Q: How does a small helical binder hold on to a site made mostly of loops, where greasy side chains lie among arginines and backbone groups that can form hydrogen bonds? The target is a DUF2141 domain-containing protein from Sphingomonadales.

Its sequence is: MLRSFLNAAAALSTALLATQAASEDVIVMVSGVEGQKGDVACRLYNSPRNFPFGRGTAGEDRTKRAAGAAACVFRGLAPGNYALVVALLPEGQADITRDFLGRPRQPWGVSNNIRHVMRPPRFHEAAFTLEGGKSLSLTIALAK

The starting minibinder, 63 residues long, is: NEEARKKIEQFINFLKKLLKEVIEEAEKTDDEEELEDFAEEILEWVKEMFEDFKEALREALAQ

Folding the sequences together gives this model.
Amino acid sequence: MLRSFLNAAAALSTALLATQAASEDVIVMVSGVEGQKGDVACRLYNSPRNFPFGRGTAGEDRTKRAAGAAACVFRGLAPGNYALVVALLPEGQADITRDFLGRPRQPWGVSNNIRHVMRPPRFHEAAFTLEGGKSLSLTIALAK
Amino acid sequence: NEEARKKIEQFINFLKKLLKEVIEEAEKTDDEEELEDFAEEILEWVKEMFEDFKEALREALAQ
């Protein structure tokens, strides 16, 4: 009796997760760095924690710049709220570097193109909603 | 030492500008929960900056 109930609960949980595993894509384009060399590095966040410069992302992608191509692609995302941080990094550099005032040294930007003079953007300012059945394409402007 | 003094001045000026921007943003809402969340985010940011500032100051003083 108890084993049968636990198996039924496990099966229901698995079916629910499989139903929510619908495959949606986010395609990222960049602007503002024409003629500049480097890799486009993208980090996807699904919560305010550690946004915008911390670890603990929902996904990462990195590509060499090519004219007219998507800079980053995130596939198979569940519906929900996300935010992107994108930077143009020198080849061989794993992460944004910042000066002692916390200002990024490389061109960077976030979704919704939020930028403040002194403080970093907040997750909710950069957030976008990925709905079931709708892939998204967005353009992020990079600047220092 | 001159380099250390310059970094302290830069850090103080940065904090003044940051505080002004934080106050302006805080004045846009009366929601206590929103203000508390904003304050926590700013404090975490300042904590990270202060660690980087301390390292920059140590480097300047080692010269």

A: It has to cover nonpolar surface while offering partners to any polar groups it shields from water. This binder approaches the site with two helices, and each design is compared with the incumbent, the best one so far. The structures and binding effects described here may be plausible, but all are computed rather than measured.

Q: What happens with F14L, in the binder's first helix?

A: It is predicted to weaken binding. F14 rests against target L101 and M118, whereas the leucine design cannot be placed reliably on the target. The smaller side chain may fail to span those residues.

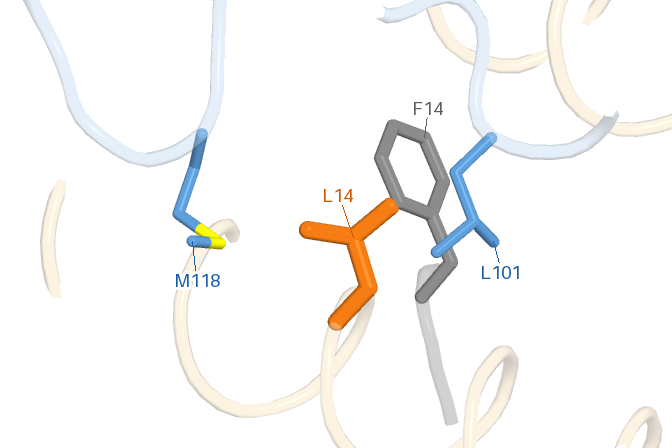
F14L beside target L101 and M118, with the old side chain in gray, the new one in orange and target residues in blue. Each close-up shows one of several predicted models, with close polar atoms joined by dashes; the discussion ignores those that don't recur across predictions.

Q: And D52A, in the second helix?

A: Predicted binding is essentially unchanged. The aspartate only grazes target D99 and F100, while alanine settles against F100. The starting design remains the incumbent.

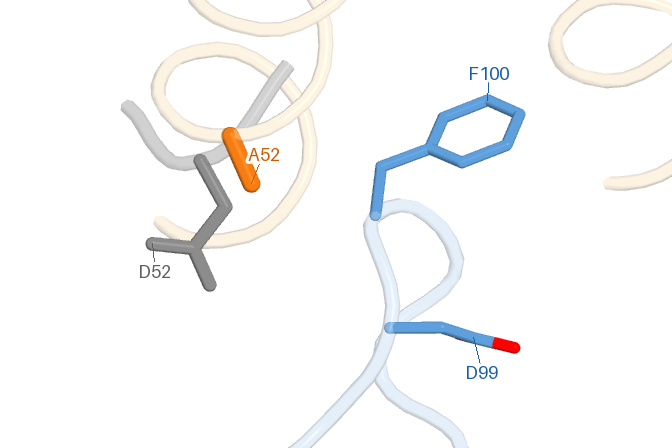
D52A with target D99 and F100.

Q: What does F14R do?

A: It is computed to be neutral, so F14 stays. Arginine keeps the contacts with target L101 and M118, reaches R103 and hydrogen-bonds to the L101 backbone, while binder W45 picks up target R98. These additions may compensate for the missing ring.

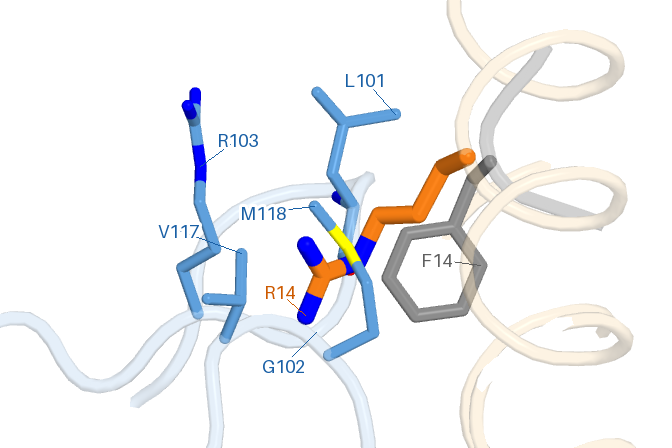
F14R among target L101, G102, R103, V117 and M118.

Q: How about K17I, in the first helix?

A: This replacement is predicted to strengthen binding, and the design becomes the incumbent. Lysine touches target M118, but isoleucine covers V117 too, and a branched hydrocarbon plausibly suits that nonpolar pair. Among other shifts, binder E21 gains contact with target H116, and binder E25 forms a salt bridge to target R122.

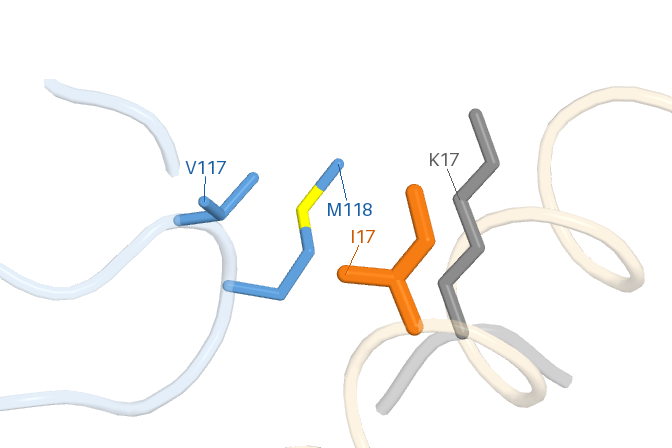
K17I beside target V117 and M118.

Q: What does D52A do with I17 in place?

A: Here it is computed to be favorable, and it is carried forward. Aspartate and alanine both lie against target F100 in this background. A methyl group may be a better neighbor for the ring than a carboxylate in close contact, though the contacts do not fully explain the different outcome.

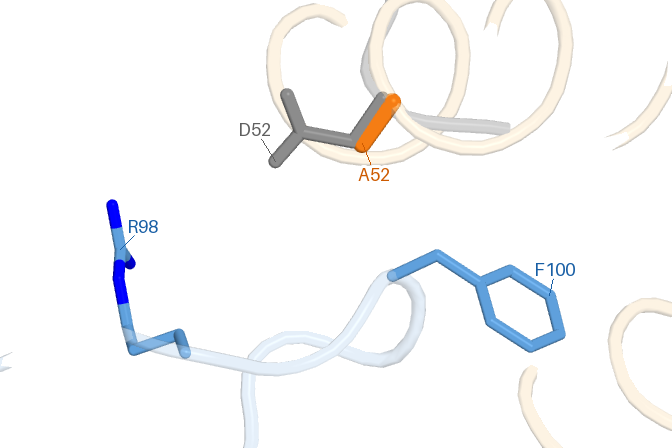
D52A near target R98 and F100.

Q: And E21D, in the first helix?

A: There is little predicted change, and E21 is retained. Glutamate touches target H116, V117 and R119 and hydrogen-bonds to the backbone of V117, M118 and R119. The shorter aspartate trades those bonds for a salt bridge to R119, which may also offset binder E25 losing target R122.

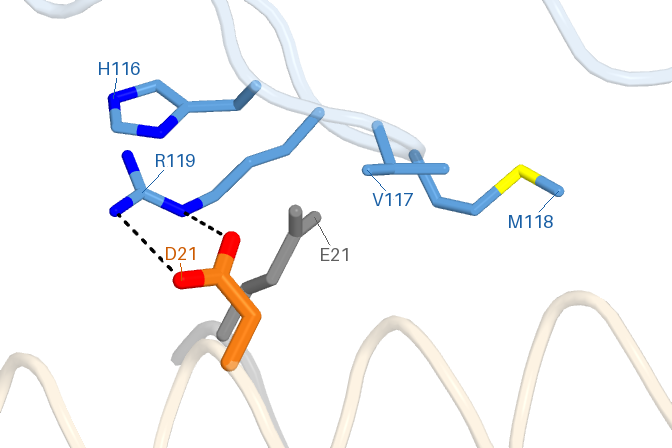
E21D with target H116, V117, M118 and R119.

Q: How does F14L fare in the present incumbent?

A: It is again computed to be unfavorable. Leucine meets target L101 and M118 as phenylalanine does, but binder M49 shifts from L101 to M118, and binder F53 loses target F100. The ring at position 14 may support the packing around it.

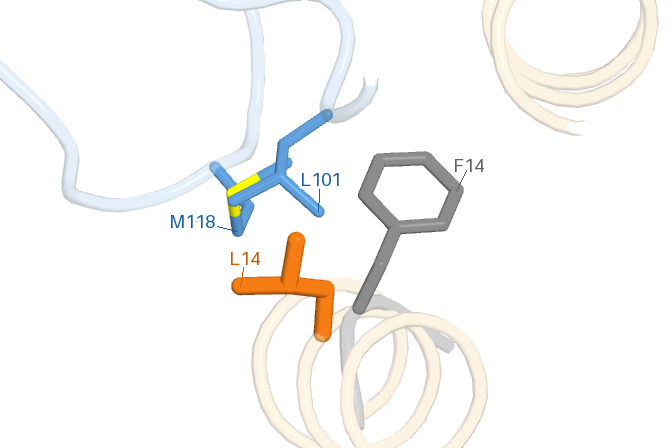
F14L next to target L101 and M118.

Q: What about E21Q?

A: Weaker binding is predicted. Glutamine is about the size of glutamate, yet it loses the backbone hydrogen bonds and only skims target V117, M118 and R119. Binder E25 also loses target R122, but that happens with aspartate too, so the missing charge is the likelier cause.

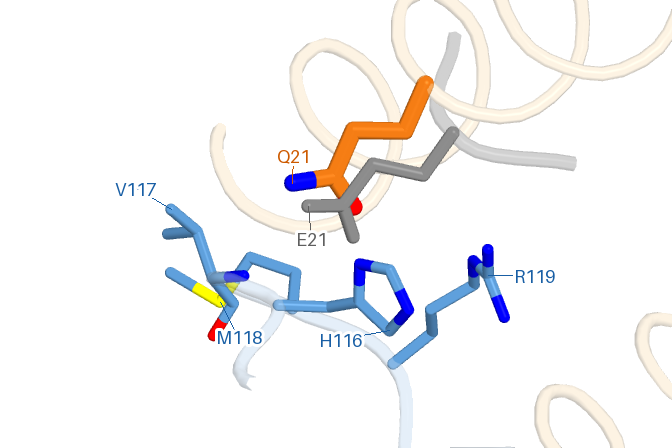
E21Q alongside target H116, V117, M118 and R119.

Q: What comes of F53V in the binder's second helix?

A: It is predicted to weaken binding greatly. Both side chains touch target F100, but with valine, binder E25 loses its packing against target R122 and a hydrogen bond to H124, and binder I42 loses target R119. A smaller residue here may alter how the whole binder sits.

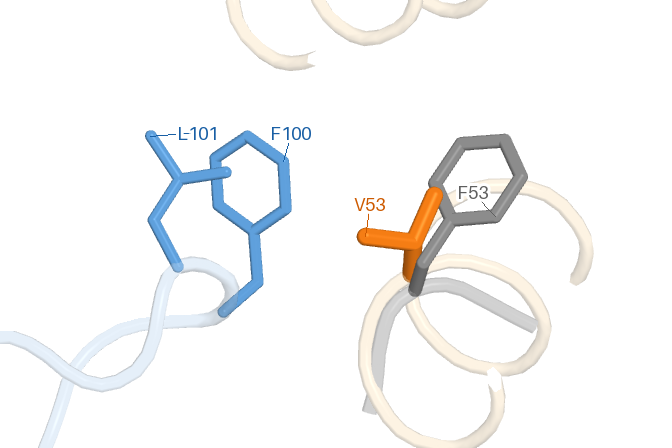
Binder F53V with target F100 and L101.

Q: And E21S?

A: That replacement is computed to be unfavorable. Serine hardly reaches target R119 and makes none of glutamate's backbone bonds, while binder E25 loses its salt bridge to R119. Taken with aspartate and glutamine, this suggests that negative charge matters more than length at position 21.

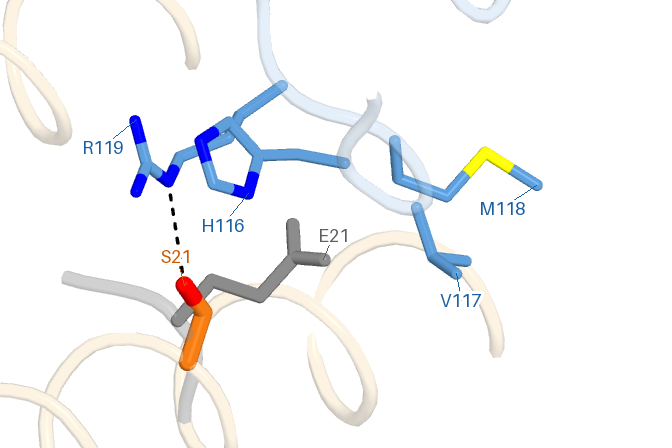
E21S near target H116, V117, M118 and R119.

Q: What does F53Y do in the binder?

A: Predicted binding stays about level, so the incumbent stands. Tyrosine lies against target F100 just as phenylalanine does. Given the result with valine, a large aromatic ring seems to be the useful feature.

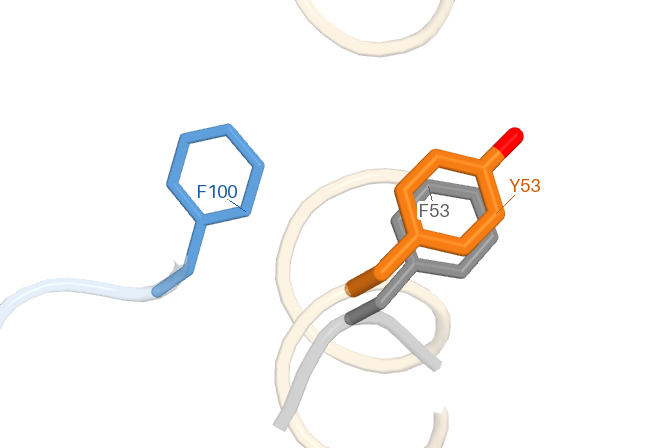
Binder F53Y beside target F100.

Q: How about E41I, in the second helix?

A: It is predicted to weaken binding. Glutamate's salt bridge to target R122 gives way to a nonpolar contact with the target's own F53. Binder T29 gains a hydrogen bond to R122, and binder I42 moves from target R119 to P120, but these changes apparently do not repay the lost charge pair.

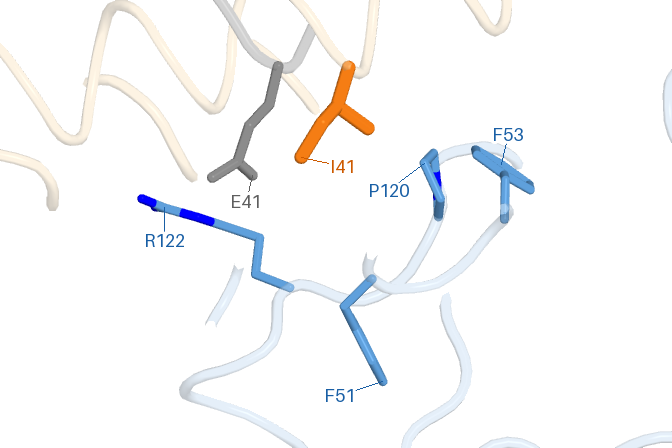
E41I among target F51, F53, P120 and R122.

Q: And W45E, one turn along?

A: This is computed to be highly unfavorable. Tryptophan contacts target F53, R98, G102 and P120 and hydrogen-bonds to the M118 backbone. The glutamate design yields no dependable model of the complex, which suggests that the broad indole ring serves as an anchor.

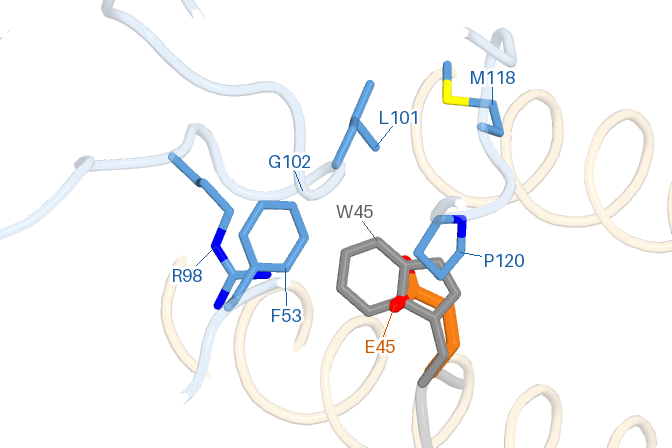
W45E, laid onto the earlier design's pose, with target F53, R98, L101, G102, M118 and P120.

Q: What happens with I17E?

A: Much weaker binding is predicted. Glutamate keeps isoleucine's contact with target M118 but gives up V117. Binder L18 also loses target R119, and binder E21 loses its bond to that residue's backbone. A carboxylate probably suits this nonpolar spot poorly and may repel nearby E21.

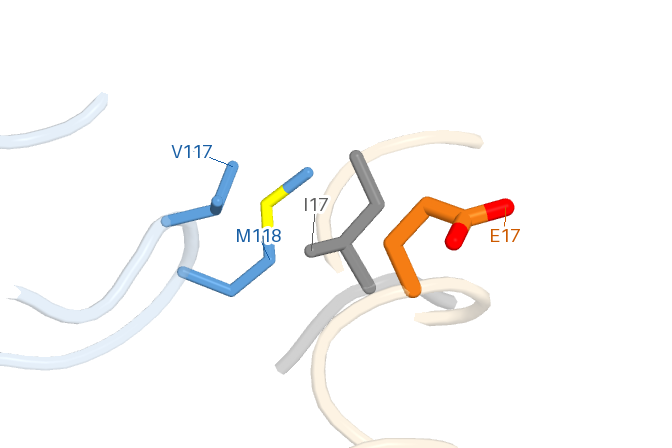
I17E beside target V117 and M118.

Q: What about E25W, in the first helix?

A: It is computed to be unfavorable. Although glutamate sits near the like charge of target E125, it forms salt bridges with R119 and R122 and a hydrogen bond to H124. Tryptophan merely brushes R122, and binder E21 loses its bond to the target V117 backbone. Bulk seems a poor substitute for that polar network.

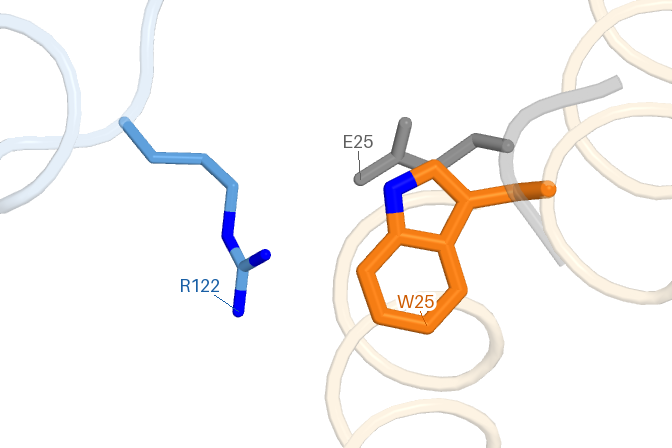
E25W near target R122, with the old binder laid onto the new pose.

Q: And L18N, in the same helix?

A: It is predicted to weaken binding sharply. Leucine nestles against target M118 and R119, while the asparagine design has no trustworthy bound position to inspect. A small polar amide presumably cannot match leucine against methionine and the hydrocarbon stem of arginine.

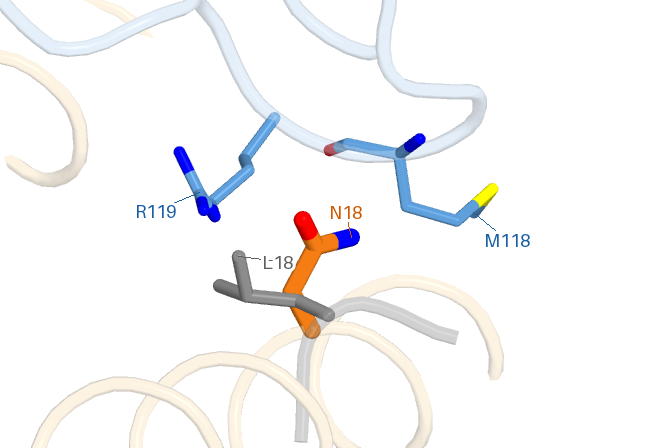
L18N with target M118 and R119.

Q: What does M49R do, in the second helix?

A: It is computed to be strongly favorable, and this design becomes the incumbent. Arginine keeps methionine's contacts with target L101 and G102 and adds a hydrogen bond to the F100 backbone, while binder F11 now reaches F100. Its long stem plausibly preserves the packing as its tip secures the loop, outweighing the nearby positive charge of target R98.

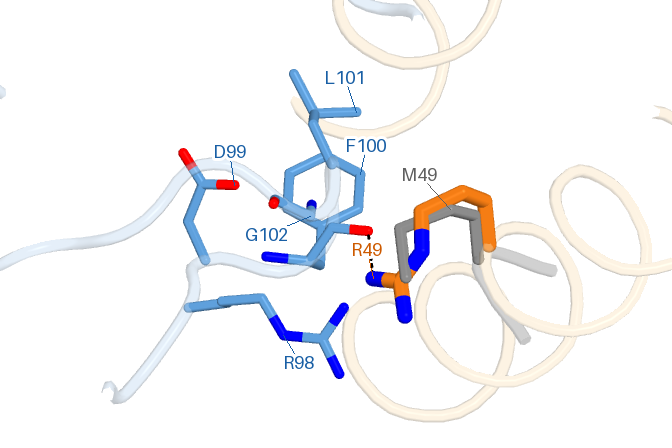
M49R among target R98, D99, F100, L101 and G102.

Q: How does F14W fare?

A: It is predicted to weaken binding substantially. Tryptophan retains phenylalanine's contacts with target L101 and M118 and adds a hydrogen bond to the L101 backbone, so the contacts do not explain the loss. With leucine unfavorable and flexible arginine tolerated in earlier backgrounds, the position may need reach without too much rigid bulk.

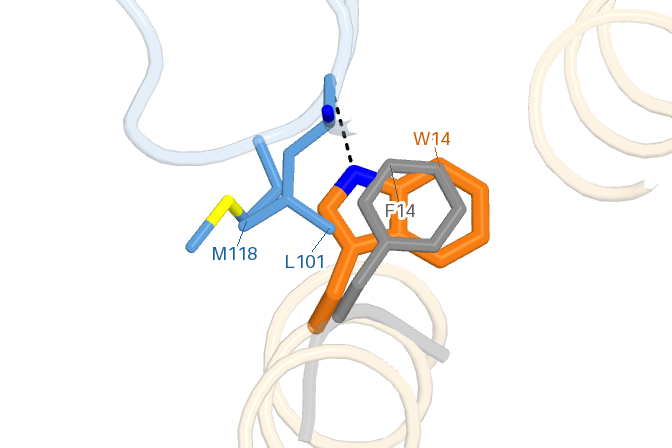
F14W next to target L101 and M118.

Q: Which design is best overall?

A: The one combining K17I, D52A and M49R. It is predicted to bind far more strongly than the starting design, and its interface is modelled with confidence.

Its sequence is: NEEARKKIEQFINFLKILLKEVIEEAEKTDDEEELEDFAEEILEWVKERFEAFKEALREALAQ

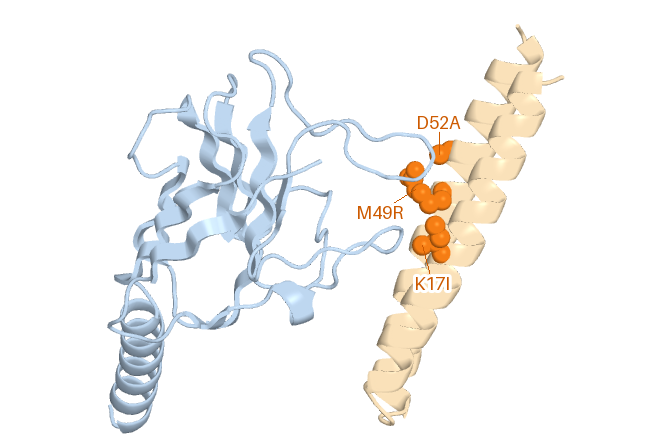
The whole final complex, with the target in pale blue, the binder in pale orange and the side chains changed by K17I, M49R and D52A as orange spheres.

Q: So what does this target want from a binder?

A: The predictions favor nonpolar cover for two target loops. Binder I17 and L18 serve the stretch from target V117 to R119, F14 spans target L101 and M118, and W45 reaches both loops. Around target F100, they favor a small alanine at binder position 52, at least alongside I17, a phenylalanine or tyrosine at 53, and an arginine at 49 that both packs and bonds to the backbone.

They also favor acidic side chains at binder positions 21, 25 and 41, the first facing the target backbone around M118, and the others pairing with target R122 and, for 25, R119. The changes to avoid are removing those charges, putting glutamate at 17 or 45 or asparagine at 18, shrinking 53 to valine, and using leucine or tryptophan at 14.